Mutating a minibinder against a bacterial DUF1398 protein

An arginine stands out at this site on the target, a bacterial DUF1398 domain-containing protein: it sits on a strand, while the rest of the site is made of helices and loops. The binder is an 84-residue miniprotein that meets this surface mainly through its first helix. All structures and binding effects here are computed, not measured, and may be mistaken.

Target sequence: MSGVEPDVQTVMEDCVRGSDEGRLTFPEVVKRLKEAGVERYTADLCRAEKTFYMPDGASHVVASRQHHRPPAEAFSPAAIDAALRAIQAQKIDYTTFCEQIAAAGCVSYLVSLAGRRAVYSGRTGETFVEPFPAGVK

Starting binder: HRKLTEKEKNDIEDEIWIANFEKTKPLKIEIVAYERQIAALKAKGADDSNPEVAGLQAKIGALERQVDGHDAEMAEKVKILWAQ

Here is the predicted structure of the unmutated complex.
Amino acid sequence: MSGVEPDVQTVMEDCVRGSDEGRLTFPEVVKRLKEAGVERYTADLCRAEKTFYMPDGASHVVASRQHHRPPAEAFSPAAIDAALRAIQAQKIDYTTFCEQIAAAGCVSYLVSLAGRRAVYSGRTGETFVEPFPAGVK
Amino acid sequence: HRKLTEKEKNDIEDEIWIANFEKTKPLKIEIVAYERQIAALKAKGADDSNPEVAGLQAKIGALERQVDGHDAEMAEKVKILWAQ
Repeated sequence: MSGVEPDVQTVMEDCVRGSDEGRLTFPEVVKRLKEAGVERYTADLCRAEKTFYMPDGASHVVASRQHHRPPAEAFSPAAIDAALRAIQAQKIDYTTFCEQIAAAGCVSYLVSLAGRRAVYSGRTGETFVEPFPAGVK
Repeated sequence: HRKLTEKEKNDIEDEIWIANFEKTKPLKIEIVAYERQIAALKAKGADDSNPEVAGLQAKIGALERQVDGHDAEMAEKVKILWAQ
């Protein structure tokens, strides 16, 4: 057992499915995960999975259905930023977003609800930090 | 006491931008749909003087002004929040 309450696991699974199917956007996911008490999650683009963490240390892994080419060797913050702007403007879906950030060299990203930021990471440990949300501040 | 903590202000700020996103998302979806219609007309040889293109551009402009209005309202709410 993951140690995460079953109703919270359902929220995590619904969020992954909703994103993969293009029914939920990032702000909608953030709202649902915050209401469920989730602290943070990681998306592993190489394993196609997301790992959700509760403040008490409990965790739950959900398979993602994203399929793309392996991440590029070079890490491009500019290309990651462009993909973020495109999905925020509703110009691309989550599948395309994952394809674009992998092509930009992203291997994984962290969303910290507690820290109010997303951190995109490359093969060499380079990072690109996107605070929640750039248009508010 | 009744003073909001920094964490409470951060949580309220998140609620504000999430609510603004919920209001602006359908408007942005319409903008993209009109942009795609313009691209299809231009692929057939239309330019910006074409009446259908001009009409679609006007619809996009009206939707963009609505998005801008919601964004300005959000910015005011955030300003008020951090002034407390």

Each candidate is made from, and compared with, the best design so far, called the reference. The starting binder is the first reference.

1. Q: Is the binder predicted to be worse than the reference after I16L? A: No, it is predicted to bind about the same. Position 16 lies on the binder's first helix, where neither isoleucine nor leucine keeps in contact with the target. Exchanging similar hydrophobic side chains there probably leaves the interface undisturbed. The reference stays.

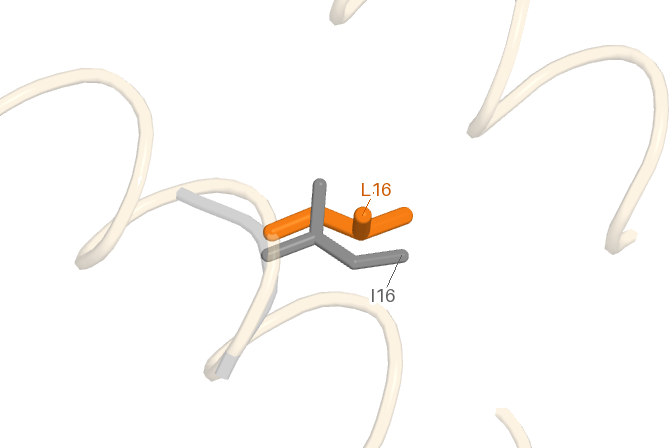
I16L, with the old side chain in gray and the new in orange; target residues are blue in close-ups, but none is near enough to appear here. The close-ups each come from a single predicted structure, whose polar contacts are dashed; a bond that most other predictions lack is treated as absent in the text.

2. Q: True or false: F21S with V32D strengthens predicted binding. A: False; predicted binding is essentially unchanged. On the first helix, Phe21 rests against target Thr25 and Pro27, whereas serine reaches only Pro27. Asp32 keeps valine's contact with target Lys91 and adds a salt bridge to it. Binder Glu35 also pairs with Lys91, and Asn10 gains a hydrogen bond to target Arg116. The polar gains may offset the lost packing, but the mutations are not tested separately. Neither is kept.

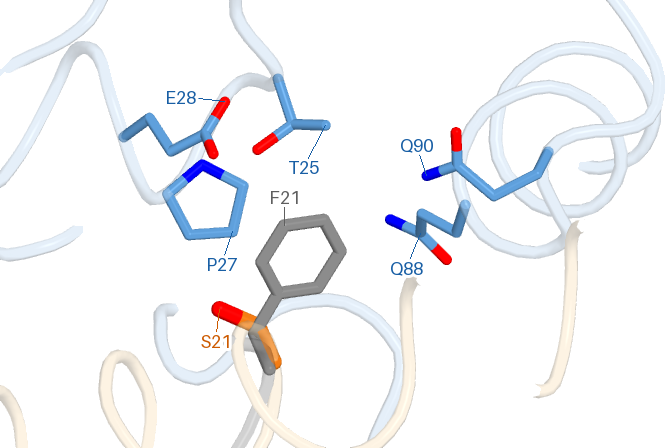
F21S beside target Thr25, Pro27, Glu28, Gln88 and Gln90.

3. Q: Is the binder expected to bind better with N10Y and I29D? A: No, it is expected to bind far worse. In the reference, Asn10 lies against target Arg116, and Ile29, further along the same helix, against target Gln90. The candidate cannot be placed reliably on the target, so its contacts are unknown. Bulk at position 10 or negative charge at 29 could be responsible, and both mutations are dropped.

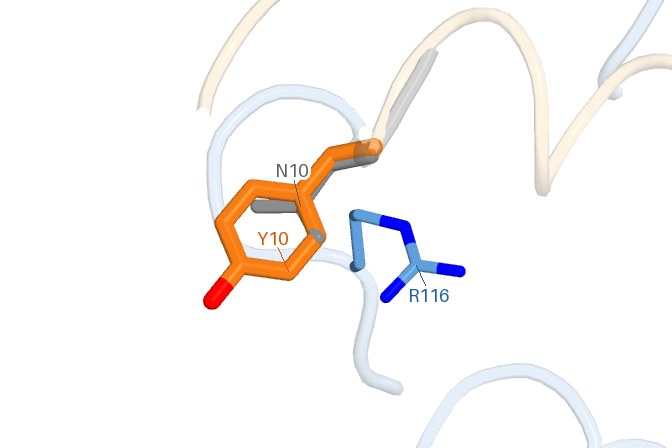
N10Y laid onto the reference pose, with target Arg116.

4. Q: Would K25G with E35Y make modelled binding worse or better? A: Much worse. Binder Lys25 forms a salt bridge with target Glu28 and touches Thr25 and Gln90, while binder Glu35 only grazes target Lys91. No dependable bound structure emerges for the candidate. Glycine removes the side chain and tends to destabilize helices, a plausible cause, though the tyrosine may contribute. The reference stands.

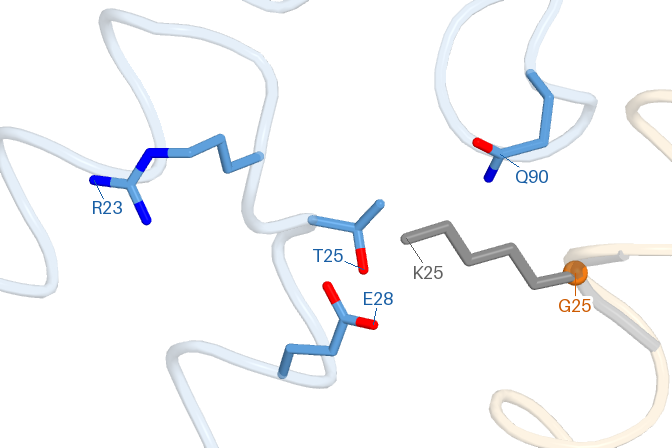
K25G overlaid on the reference pose, near target Arg23, Thr25, Glu28 and Gln90.

5. Q: Is predicted binding worse after K28Y than in the reference? A: Yes, far worse. Binder Lys28, on the first helix, lies along target Ala89 and Gln90, where a target helix gives way to a loop. With tyrosine, the binder's placement becomes uncertain. A rigid ring may not fit a spot that accommodates a slender, flexible chain. Lys28 stays.

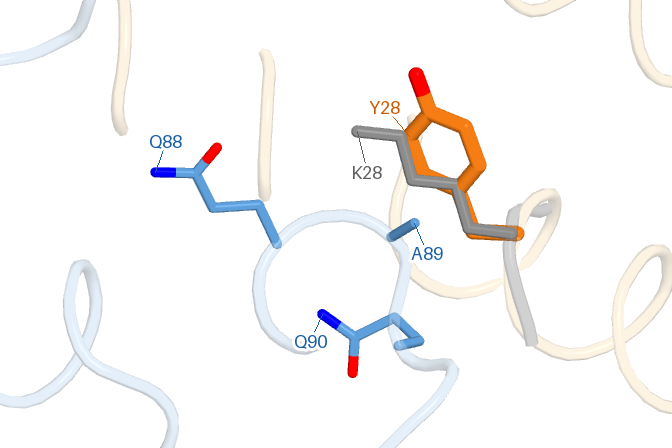
K28Y laid onto the reference pose, with target Gln88, Ala89 and Gln90.

6. Q: True or false: K25Y strengthens computed binding. A: False; it hardly changes. Tyrosine keeps the lysine's packing against target Thr25 and Gln90 but gives up the salt bridge to Glu28. Elsewhere, binder Glu13 meets target Ala134 and binder Glu35 pairs with target Lys91. The ring's packing and these additions may make up for the missing charge pair. The mutation is not adopted.

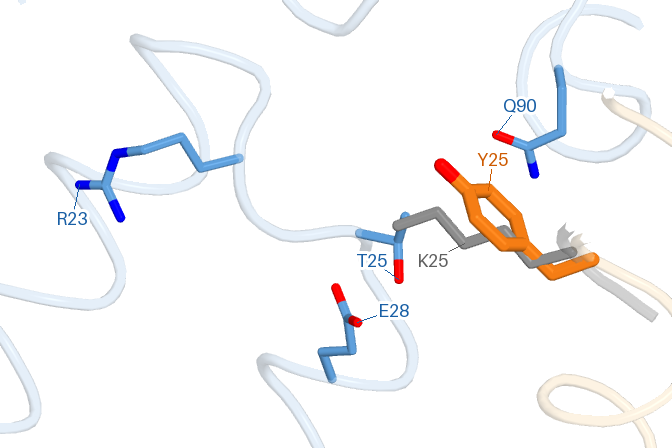
K25Y among target Arg23, Thr25, Glu28 and Gln90.

7. Q: Is the binder predicted to bind better with V78A? A: No, about the same. Val78, on the binder's second helix, has no persistent partner on the target, while alanine touches target Gly135. A methyl group against glycine buries little surface, which may be why the contact brings no clear benefit. Val78 is retained.

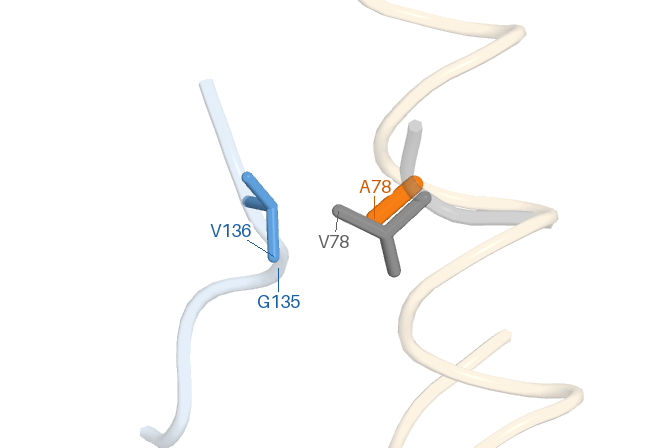
V78A next to target Gly135 and Val136.

8. Q: Would E22D with K25M be expected to make binding worse or better? A: Worse, by a wide margin. In the reference, binder Glu22 pairs with target Lys31, and binder Lys25 pairs with target Glu28 while touching Thr25 and Gln90. Shortening the acid and removing the positive charge could disrupt these neighboring salt bridges together, but the candidate's bound structure is too uncertain to confirm this. Both mutations are discarded.

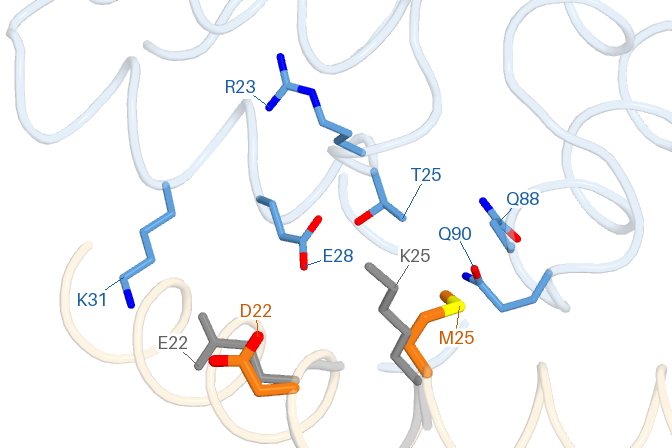
K25M and E22D overlaid on the reference pose, with target Arg23, Thr25, Glu28, Lys31, Gln88 and Gln90.

9. Q: Is the binder predicted to be worse than the reference after I29R and P51A? A: No, it is predicted to bind better. Arg29 packs against target Gln90 as isoleucine does and adds a hydrogen bond, although binder Lys25 loses touch with that glutamine. Position 51, on the second helix, has no lasting target contact with either residue. Arginine's polar tip suits the glutamine amide, and alanine may steady the helix, so either could contribute. Both mutations enter the new reference.

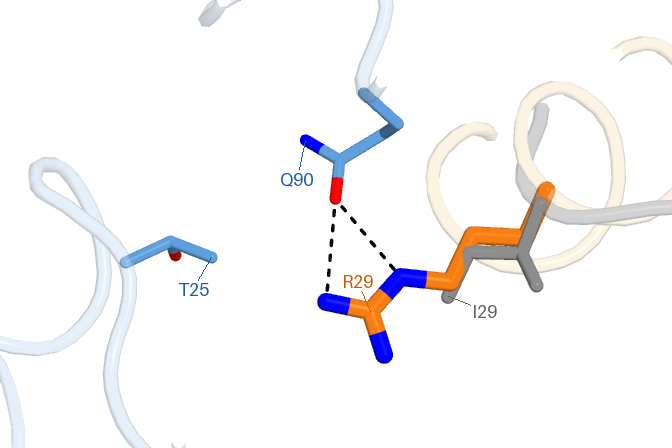
I29R beside target Thr25 and Gln90.

10. Q: True or false: E13S strengthens modelled binding. A: True, modelled binding improves. In the current reference, Glu13 on the first helix forms a salt bridge with target Arg116 and rests against Ala134; serine only brushes them. Binder Lys25 regains target Gln90, while binder Phe21 loses a contact with target Glu28. These contacts do not readily explain the gain, though a small residue may let the helix settle more comfortably. Ser13 is carried forward.

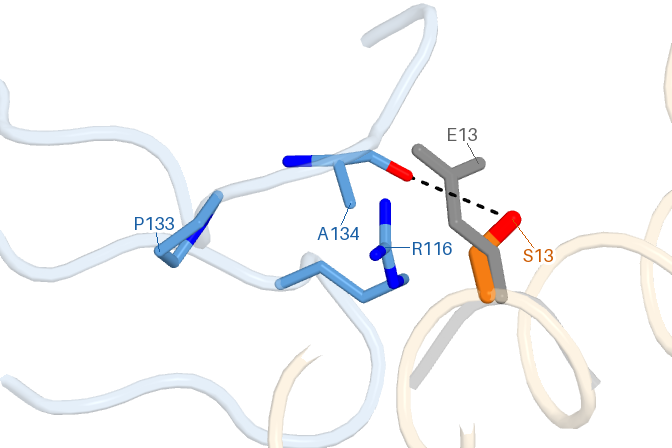
E13S near target Arg116, Pro133 and Ala134.

11. Q: Is the binder expected to bind better with S13Y? A: No, far worse. Unlike serine, tyrosine presses against target Ala134 and Gly135 and hydrogen-bonds to the Gly135 backbone. However, binder Trp17 loses target Val30, binder Val78 loses target Ala134, and binder Lys28 loses its hydrogen bond to the backbone of target Gln88. The large ring seems to win local contacts by shifting the rest of the interface. Ser13 stays.

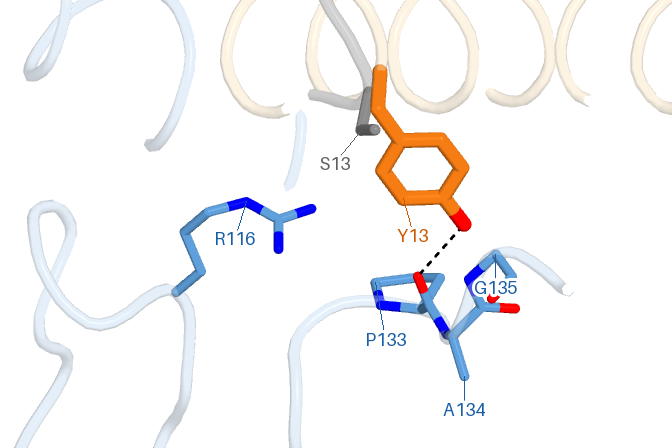
S13Y with target Arg116, Pro133, Ala134 and Gly135.

12. Q: Would E22K make predicted binding worse or better? A: Neither. In this reference, binder Glu22 makes only glancing contact with target Lys31, and lysine in its place finds no regular partner. Even a charge reversal is tolerated, probably because the side chain can point into solvent. The reference is unchanged.

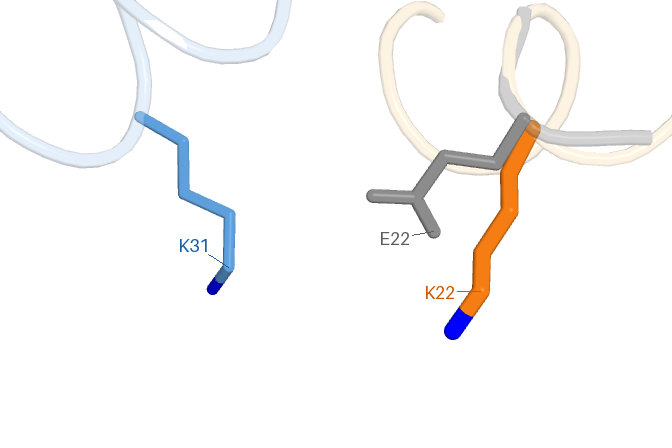
E22K near target Lys31.

13. Q: Is computed binding worse after E22D alone than in the reference? A: No, it is about the same. Where glutamate skims target Lys31, aspartate sits near the similarly charged target Glu28, at no evident cost. This points to K25M, or the combination, as the trouble in candidate 8, although the reference has changed since then. Glu22 remains.

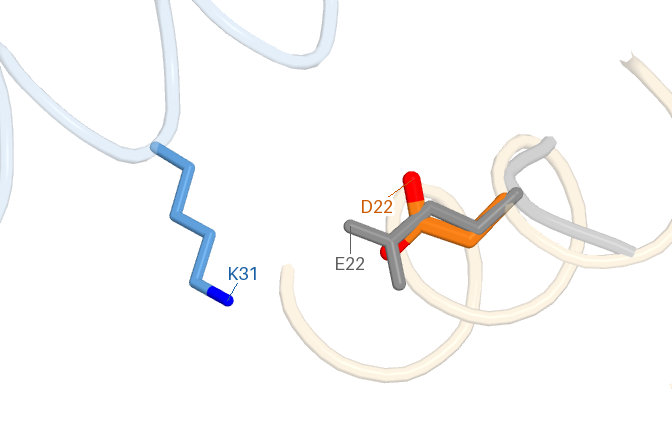
E22D near target Lys31.

14. Q: True or false: K25Q strengthens predicted binding. A: False; predicted binding gets weaker. Binder Lys25 pairs with target Glu28 and lies against Gln90, whereas glutamine only just reaches target Thr25 and Gln90. Tyrosine's earlier tolerance suggests that packing can stand in for the salt bridge here, and glutamine supplies neither well. Lysine is kept.

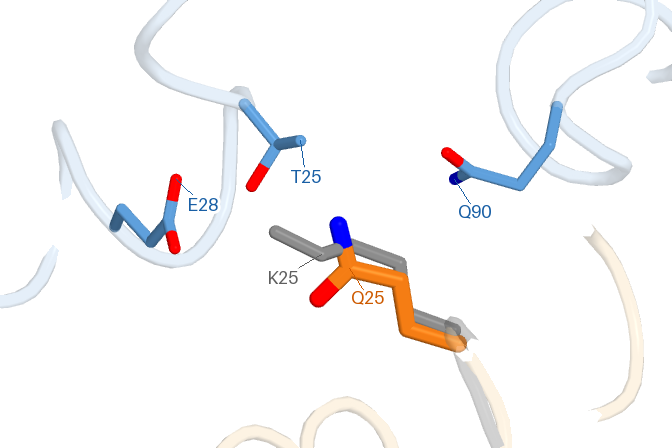
K25Q beside target Thr25, Glu28 and Gln90.

15. Q: Is the binder predicted to bind better with I18D? A: No, much worse. Ile18, on the first helix, leans on target Lys31, and the aspartate candidate has no trustworthy placement. An acid near lysine may look attractive, but much of a lysine is hydrocarbon, and isoleucine probably covers that part. The mutation is dropped.

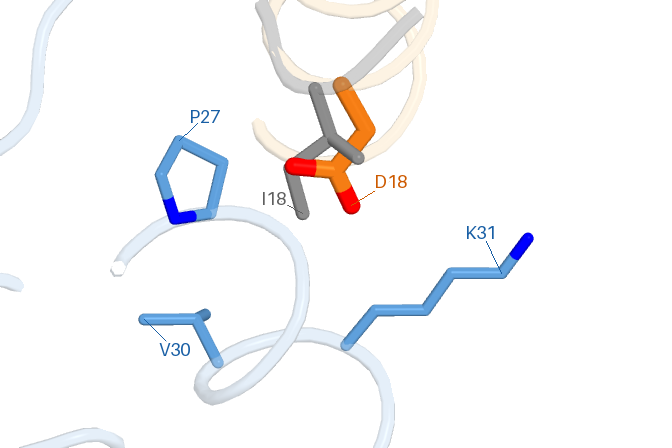
I18D laid onto the reference pose, with target Pro27, Val30 and Lys31.

16. Q: Would D14Y make modelled binding worse or better? A: Neither better nor worse. Asp14, on the first helix, forms salt bridges with target Lys34 and Arg116. Tyrosine instead packs against target Val30, Lys34, Leu113, Arg116 and Phe132, and hydrogen-bonds to the Leu113 backbone. Binder Asn10, Phe21 and Met74 gain contacts with target Ala114, Glu28 and Pro133, respectively, while binder Lys25 and Val78 part from target Gln90 and Ala134. Broad packing appears to trade evenly for charge pairing, and Asp14 stays.

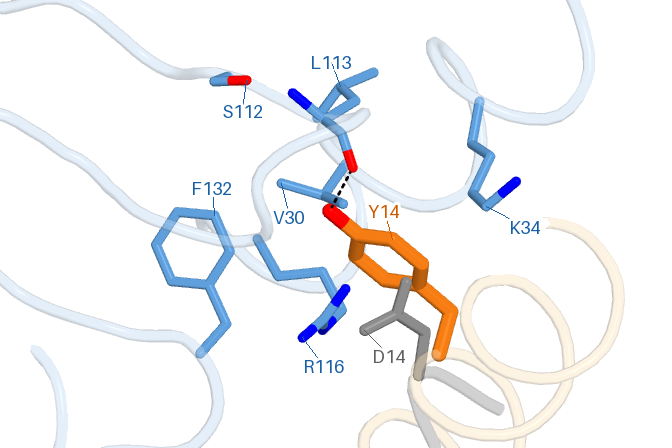
D14Y among target Val30, Lys34, Ser112, Leu113, Arg116 and Phe132.

17. Q: Is the binder expected to be worse than the reference after I18H? A: Yes, it is expected to bind far worse. The mutation removes the isoleucine that rests on target Lys31, and the resulting complex cannot be modelled reliably. Histidine and aspartate differ in shape and charge but are both polar, suggesting that position 18 needs a hydrophobic surface. Ile18 is retained.

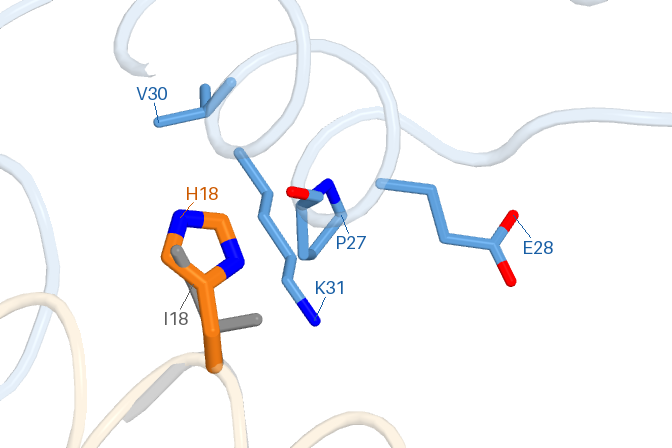
I18H overlaid on the reference pose, with target Pro27, Glu28, Val30 and Lys31.

18. Q: True or false: F21H strengthens computed binding. A: True, computed binding improves. Histidine preserves phenylalanine's packing against target Thr25 and Pro27 and adds a hydrogen bond to Thr25. A polar ring seems well suited here, offering a flat face to the proline and a nitrogen to the threonine; the serine in candidate 2 reaches only the proline. His21 joins the reference.

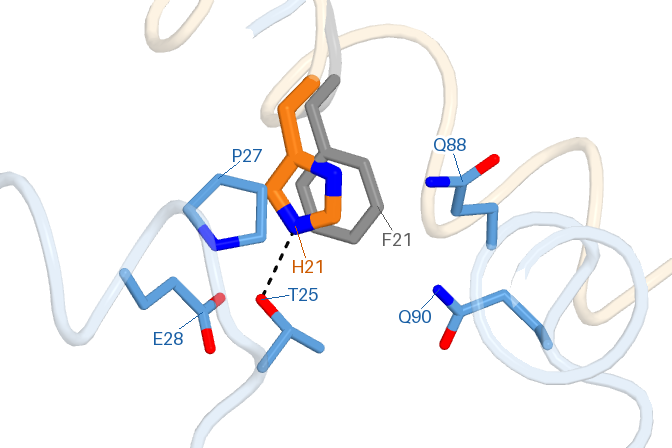
F21H beside target Thr25, Pro27, Glu28, Gln88 and Gln90.

19. Q: Is the binder predicted to bind better with D14S? A: No, far worse. Binder Asp14 nestles against target Lys34 and Arg116 and forms salt bridges with both. With serine, no convincing bound arrangement is found. Serine has neither aspartate's charge nor tyrosine's broad surface, which likely explains the loss. Asp14 is kept.

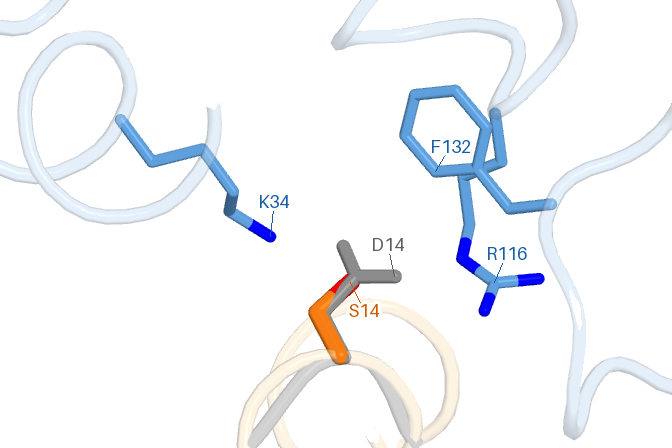
D14S laid onto the reference pose, with target Lys34, Arg116 and Phe132.

The best design overall is candidate 18, which carries E13S, F21H, I29R and P51A. It is predicted to bind far better than the starting binder, and its interface is modelled with confidence.

Final binder: HRKLTEKEKNDISDEIWIANHEKTKPLKREIVAYERQIAALKAKGADDSNAEVAGLQAKIGALERQVDGHDAEMAEKVKILWAQ

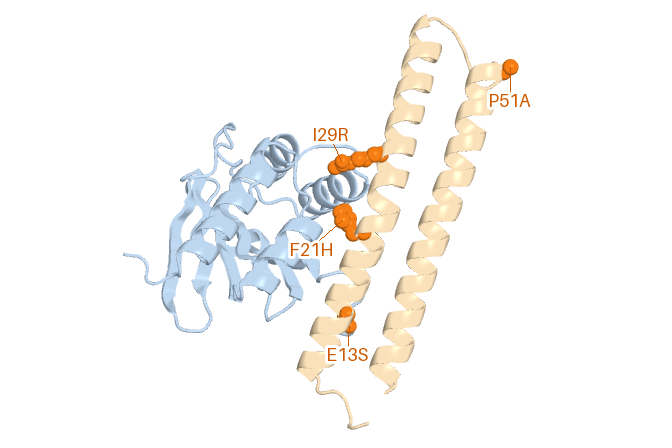
The whole final complex, with the target in pale blue, the binder in pale orange and the side chains that differ from the start as orange spheres.

The predictions favor a long helix with a hydrophobic patch flanked by polar and charged side chains. In that patch, binder Trp17 lies against target Phe26, Pro27, Val30, Phe132 and Pro133, although no mutation tests its importance. Beside it, binder position 18 favors hydrophobic isoleucine against target Lys31. Binder position 14 needs either an acid to pair with target Lys34 and Arg116 or a large ring to pack across them, while position 13 does best with a small serine.

Further along the binder, the predictions favor a hydrogen-bonding ring at 21, facing target Thr25 and Pro27. Binder position 25 suits lysine, which pairs with target Glu28, and also tolerates tyrosine in the starting design. Binder Lys28 and Arg29 engage the target from Gln88 to Gln90, though arginine's benefit is not separated from that of Ala51. Binder Asp11 pairs with target Lys34, binder Val32 and Glu35 meet target Lys91, and the second helix touches target Ala134 and Val136. Binder position 22 accepts either charge, even though its glutamate pairs with target Lys31 in the final model.

The predictions argue against tyrosine at binder positions 13 and 28, serine at 14, polar residues at 18 and glutamine at 25. They also disfavor the pairs N10Y with I29D, K25G with E35Y, and E22D with K25M. A new local contact is best judged together with what it costs elsewhere along the interface.